# Reshaping a nanobody against a bacterial GxxExxY protein

A lysine projects from a helix of this bacterial GxxExxY protein, offering a binder both a positively charged tip and a greasy stem. A nanobody modelled against that helix was edited in rounds, each built on and compared with the best design so far, called the parent. Every structure and every verdict on binding was computed, and none was measured.

Target sequence: MSTGSLIHSEISKAIIGSAMTVLNTLKPGLSEKAYENALVIELRKRGHQVNQQKRHDVFYDGILIDTLIPDMIVDELVIADPKVKDDFTPTDQAQVIGYLAISGLKLALLLNFKHADLQWKRVVR

Starting nanobody: QVQLVESGGGLVQAGGSLRLSCAASRSVSSIYFMGWYRQAPGKQRELVADIRNDGETEYADSVKGRFTIARDNAKNTAYLQMNSLKPEDTAVYYCNALLGGPSGELLWGQGTQVTVSS

Co-folded model of the target and the binder:
Amino acid sequence: MSTGSLIHSEISKAIIGSAMTVLNTLKPGLSEKAYENALVIELRKRGHQVNQQKRHDVFYDGILIDTLIPDMIVDELVIADPKVKDDFTPTDQAQVIGYLAISGLKLALLLNFKHADLQWKRVVR
Amino acid sequence: QVQLVESGGGLVQAGGSLRLSCAASRSVSSIYFMGWYRQAPGKQRELVADIRNDGETEYADSVKGRFTIARDNAKNTAYLQMNSLKPEDTAVYYCNALLGGPSGELLWGQGTQVTVSS
Repeated sequence: MSTGSLIHSEISKAIIGSAMTVLNTLKPGLSEKAYENALVIELRKRGHQVNQQKRHDVFYDGILIDTLIPDMIVDELVIADPKVKDDFTPTDQAQVIGYLAISGLKLALLLNFKHADLQWKRVVR
Repeated sequence: QVQLVESGGGLVQAGGSLRLSCAASRSVSSIYFMGWYRQAPGKQRELVADIRNDGETEYADSVKGRFTIARDNAKNTAYLQMNSLKPEDTAVYYCNALLGGPSGELLWGQGTQVTVSS
């Protein structure tokens, strides 16, 4: 049964825990891509399926008009979107809402590795 | 090594109440989330209730108003008060916790059976 704010709570906790491990191991100061790559490795170590940089083509009348590439999709259900920035912005939320709309998924997690403690935000469509 | 120890399950008549407890086997500096999931035979495991270290709670729609989650951070223990129980609440209830600190480890209890008879 799908409930809005609680959807995929188990996968969410696994992603957050993996991201905490990554941040505690690597510390702040690396590139966004470094944390993305490390998070993929950690999630796979914990037994999760991760599709990194999976291409989602958008067509209008049979013509390719856009391609959306979420950083990673965990267990085919949850988008994880690593960031390195001072704070999350409305643009960050709009981007992942777009990913959710095109992919048909319901939950994305924004994960910020900028600071000593992990910040995260659930975005539900 | 930290383990979760559940207690409080059992058999109860519809309309009754039970209180589940989940305690960490030793003190840890922080546990970010504690909560319960449940699984009935032939069904997928689902979230029941969750509580953050700052006290923020979330509940499944099916239990809102009937179940209350609380935690005692000094004892690393969470409690689930289950009121107005229904036969559809029958399941194995699993405690779950996300540890803070260096591990970011997600722990599961062994489960406790809750059976609600009509």

Numbering runs sequentially along each chain, without an antibody scheme. In the starting model, the target's lysine, Lys13, formed a salt bridge with binder Asp50 and a hydrogen bond with Asn96, while the binder's Phe33 and Leu106 lay against it. Framework residues met target Leu6, Ser9 and Glu10, and the CDR3 loop followed the helix to target Asn24.

## Round 1: E58D

Predicted binding after E58D was on par with the parent's, and the parent was retained. Binder Glu58, in CDR2, rested against target Leu6, as did aspartate. Shortening the side chain while keeping its charge apparently mattered little here.

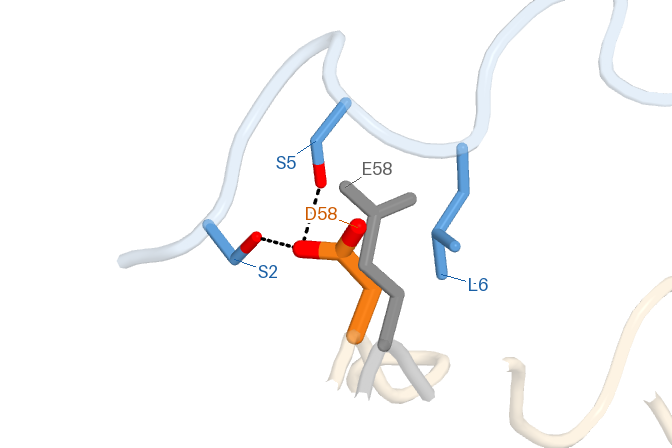
E58D near target Ser5 and Leu6, with the old side chain gray, the new one orange and target residues blue. In every panel, a dashed line is a polar contact in that particular model; a bond that most other predictions lack is treated as absent in the text.

## Round 2: P102V+L106F

Had P102V+L106F been adopted, the target would have been held far more weakly, according to the prediction. In the parent's CDR3, Pro102 grazed target Thr21 and Asn24, while Leu106 sat against target Lys13 and Ala14. The variant could not be placed reliably. Losing proline's rigidity or adding phenylalanine's bulk could have been responsible.

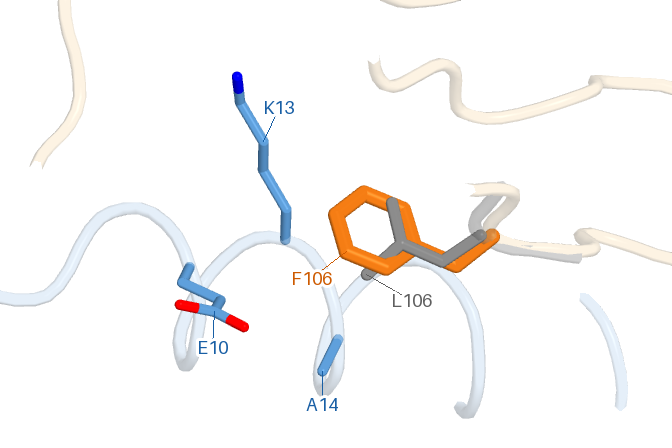
L106F beside target Glu10, Lys13 and Ala14.

## Round 3: L98W

Computed affinity fell sharply following L98W, so the parent stayed. Binder Leu98, in CDR3, covered target Ile16, Gly17 and Met20, whereas tryptophan yielded no trustworthy complex. Glycine leaves a shallow hollow on a helix, plausibly enough for leucine but too small for an indole ring.

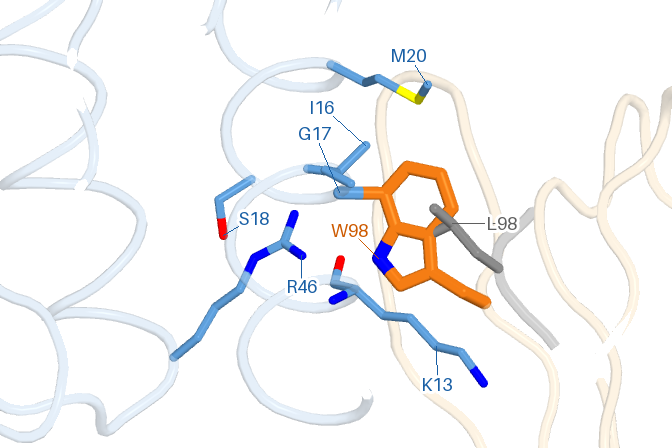
L98W with target residues including Ile16, Gly17 and Met20.

## Round 4: N96Y

Taken alone, the N96Y variant was predicted to bind more tightly, and it became the parent. At the start of CDR3, Asn96 had hydrogen-bonded to target Lys13; tyrosine packed against that lysine instead. An aromatic face suits both a lysine's stem and its charge, which may explain the gain. Binder Tyr32 also acquired a hydrogen bond to target Trp120.

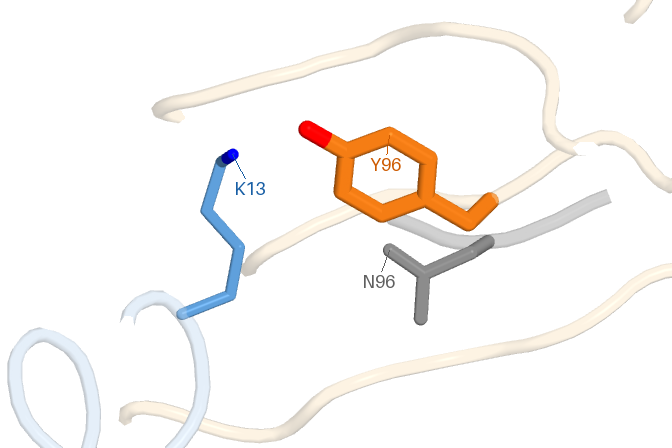
N96Y beside target Lys13.

## Round 5: L106F

Compared with the new parent, L106F produced looser predicted binding and was dropped. Binder Leu106 had touched target Lys13 and Ala14, but phenylalanine kept only the lysine contact. A flat ring probably fitted this patch less closely than a branched side chain.

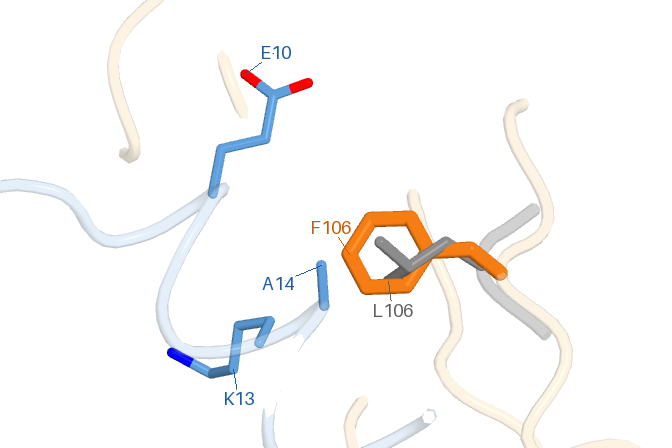
L106F near target Glu10, Lys13 and Ala14.

## Round 6: E58L

Modelled binding after E58L was far worse than that of the parent, which remained in place. Leucine might seem a natural partner for target Leu6, against which binder Glu58 lay, yet no dependable pose emerged. Since aspartate had been tolerated, charge or polarity probably mattered, although the Leu6 contact did not explain why.

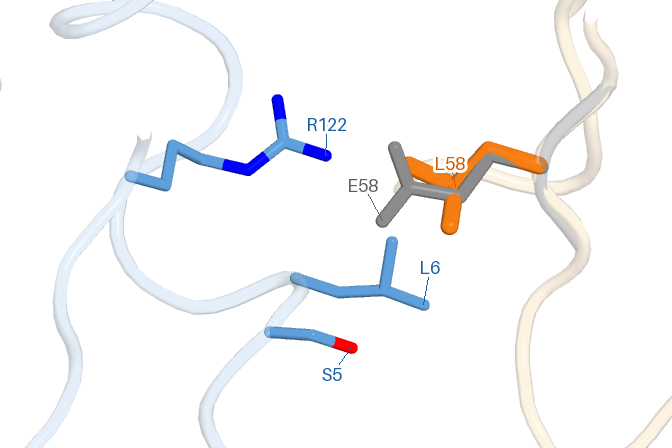
E58L laid onto the parent's pose, with target Ser5, Leu6 and Arg122.

## Round 7: L98Y

Had L98Y been kept, the expected hold on the target would have been much weaker. In this parent, Leu98 nestled against target Ile16 and Gly17, and replacing it left the binding arrangement uncertain. Like tryptophan, tyrosine may have been too large to sit so near the helix backbone.

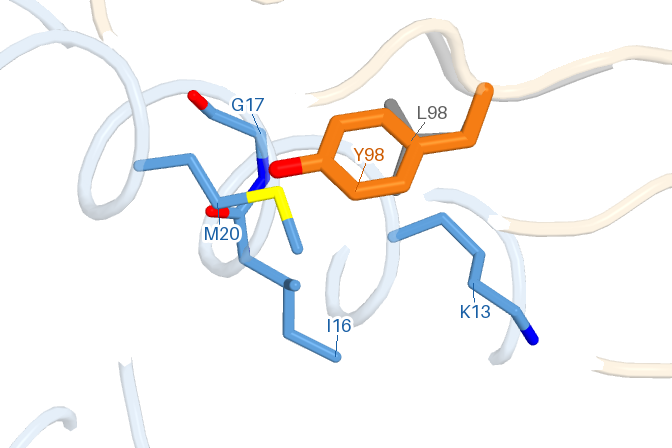
L98Y laid onto the parent's pose, near target Ile16, Gly17 and Met20.

## Round 8: F33L

Predicted affinity dropped steeply following F33L, and the substitution was discarded. Binder Phe33, in CDR1, lay against target Lys13 and Trp120; with leucine, no convincing complex formed. Leucine is also hydrophobic, so the ring's breadth or aromatic character was probably what counted.

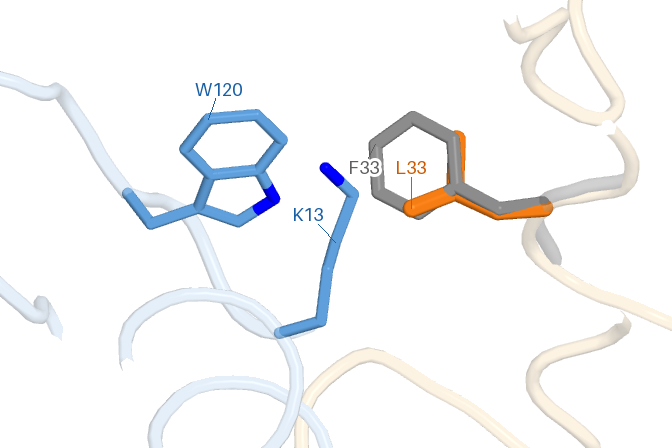
F33L laid onto the parent's pose, with target Lys13 and Trp120.

## Round 9: L98R

On its own, L98R was predicted to bind far less tightly than the parent and was set aside. Binder Leu98's fit against target Ile16 and Gly17 gave way to an unresolved pose. Arginine is long and charged, and that nonpolar patch probably offered little to repay its loss of surrounding water.

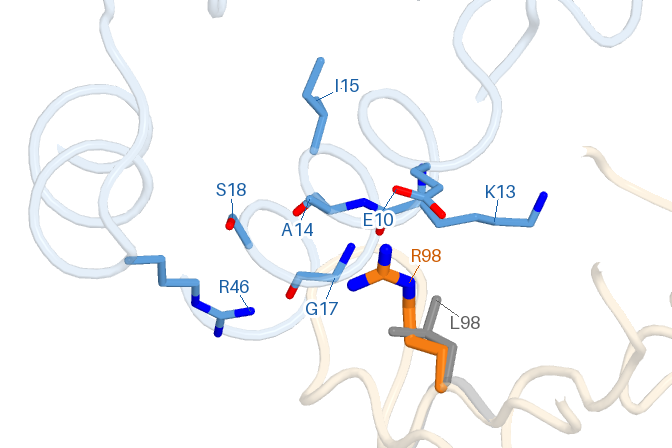
L98R laid onto the parent's pose, near target Lys13, Ala14 and Gly17.

## Round 10: L99Y

L99Y produced much looser computed binding, leaving the parent unchanged. Binder Leu99, in CDR3, only brushed target Met20, yet the tyrosine variant had no reliable placement. So slight a contact did not explain the loss, though an effect on loop shape was possible.

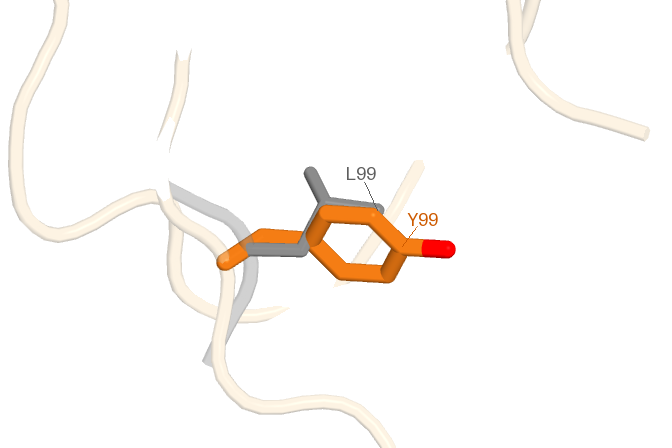
Close-up of L99Y in the binder.

## Round 11: E105L+L106E

Predicted binding after E105L+L106E was far worse than the parent's, and neither substitution was kept. In CDR3, Glu105 had skimmed target Arg46, and Leu106 had leaned on target Lys13 and Ala14. Swapping them left no credible pose. Lost leucine packing was a plausible cause, but the two effects could not be separated.

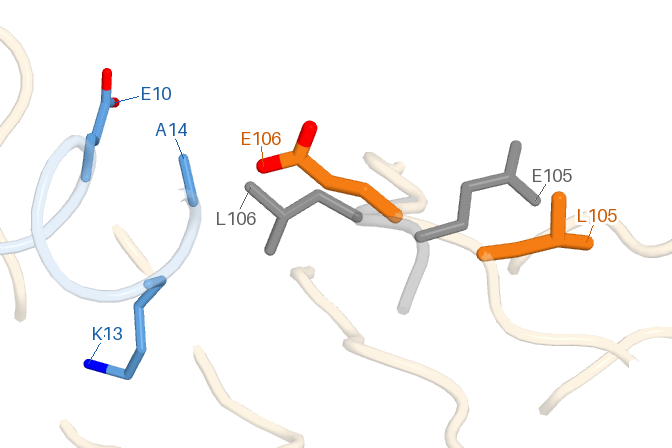
E105L+L106E laid onto the parent's pose, with target Glu10, Lys13 and Ala14.

## Round 12: D50E

Adopting D50E would have greatly weakened the modelled grip, so the parent stood. Binder Asp50, in CDR2, formed a salt bridge with target Lys13. Glutamate preserved the charge but gave no well-defined complex, suggesting that its extra carbon put the acid in the wrong place.

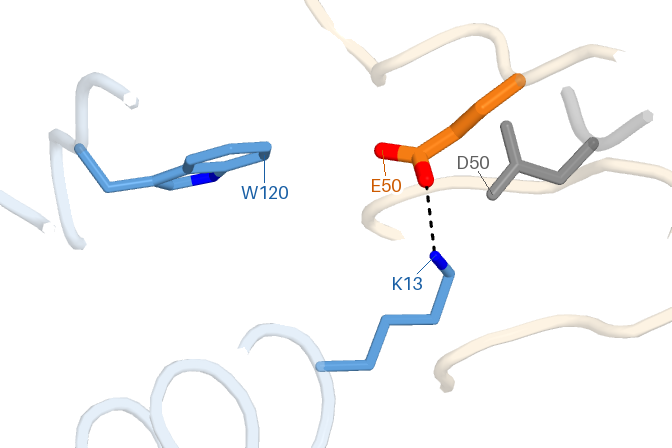
D50E near target Lys13 and Trp120.

## Round 13: D50I+L98V

Relative to the parent, expected affinity decreased greatly following D50I+L98V, and the pair was rejected. Isoleucine removed the acid that paired with target Lys13, while valine shortened the side chain reaching target Ile16 and Gly17. The variant's pose was unreliable, and either substitution could have been the cause.

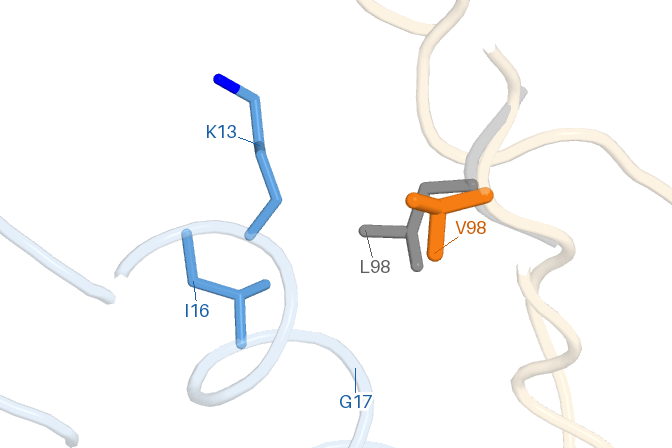
L98V laid onto the parent's pose, with target Lys13, Ile16 and Gly17.

## Round 14: Y59Q

By itself, Y59Q was predicted to tighten binding, and it joined N96Y in the parent. This CDR2 position made only glancing contact with target Leu6, whether as tyrosine or glutamine. Its binder neighbour Glu58, however, gained a salt bridge to target Lys13. The benefit was probably indirect, with glutamine letting that acid settle nearer the lysine.

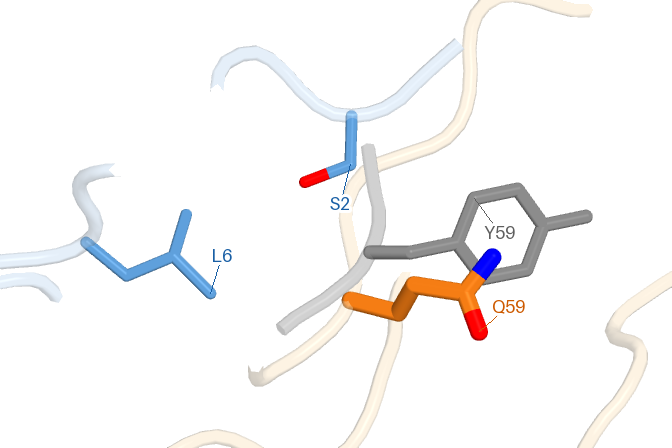
Y59Q near target Ser2 and Leu6.

## Round 15: F33D

Against the updated parent, F33D produced far looser predicted binding and was not carried forward. Binder Phe33 had packed against target Lys13 and Trp120, while the aspartate variant could not be positioned with confidence. An acid near the lysine apparently could not replace the ring, any more than leucine had.

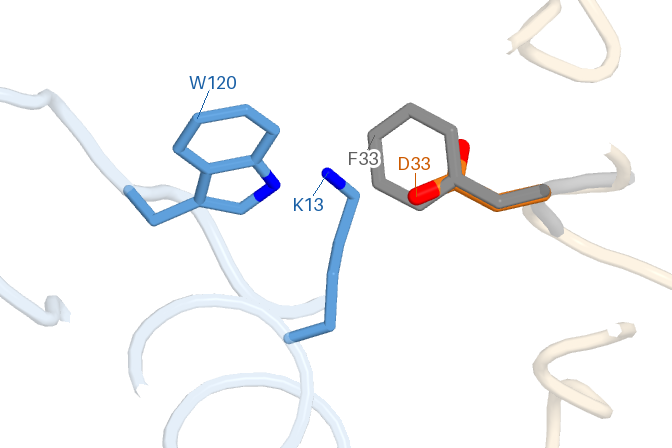
F33D laid onto the parent's pose, with target Lys13 and Trp120.

## Round 16: G101N+E105K

Computed binding after G101N+E105K was better than the parent's, and both CDR3 substitutions were kept. Binder Gly101 had made a backbone hydrogen bond to target Asn24. Asn101 scarcely reached that residue, but binder Pro102 gained a backbone hydrogen bond to it. Binder Glu105 had lightly touched target Arg46, whereas Lys105 had no consistent partner on the target. The loop may have settled differently, but these contacts did not clearly explain the gain, and neither substitution was tested alone.

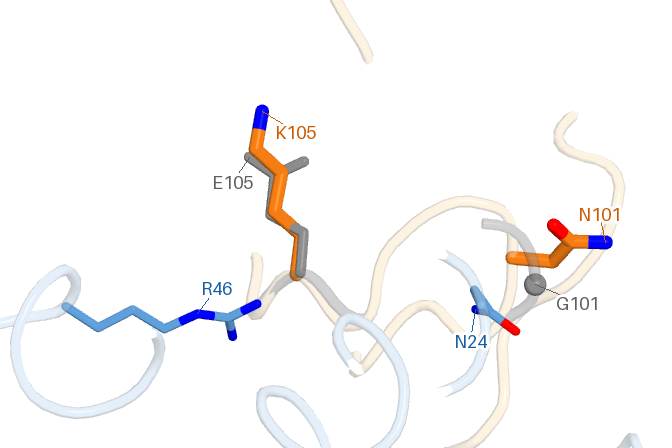
G101N+E105K with target Asn24 and Arg46.

## The design with Y59Q+N96Y+G101N+E105K

The best design overall carried these four substitutions. Its predicted binding was far better than the starting nanobody's, although confidence in the modelled interface was only moderate.

Final nanobody: QVQLVESGGGLVQAGGSLRLSCAASRSVSSIYFMGWYRQAPGKQRELVADIRNDGETEQADSVKGRFTIARDNAKNTAYLQMNSLKPEDTAVYYCYALLGNPSGKLLWGQGTQVTVSS

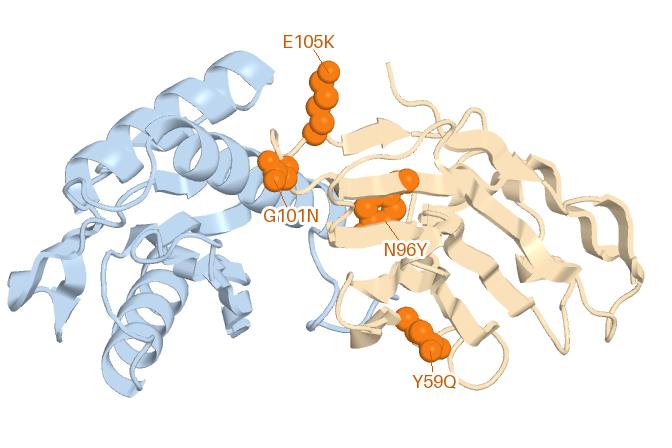
The whole final complex, with the target pale blue, the binder pale orange and side chains that differ from the start as orange spheres.

## What this target wants from a binder

The predictions favored surrounding target Lys13 with rings and acids. Binder Phe33 and Tyr96 supplied aromatic packing, while Asp50 and Glu58 supplied salt bridges. Along the helix, leucine was the preferred side chain tried at binder position 98, over target Ile16 and Gly17, and at 106, over target Lys13 and Ala14.

Other contacts came from positions that were never varied. Binder Tyr37, Arg45 and Trp108 gathered around target Glu10, binder Leu47 lay against target Leu6 and Ser9, and binder Tyr32 met target Met20 and Trp120. The CDR3 backbone hydrogen-bonded to target Thr21, Asn24 and Arg46.

In the binder, the models disfavored large rings or arginine at 98, phenylalanine at 106, tyrosine at 99, losing the ring at 33, lengthening the acid at 50 and replacing the acid at 58 with leucine. They favored compact hydrophobic side chains against the helix, with aromatic faces and well-placed negative charges around its lysine.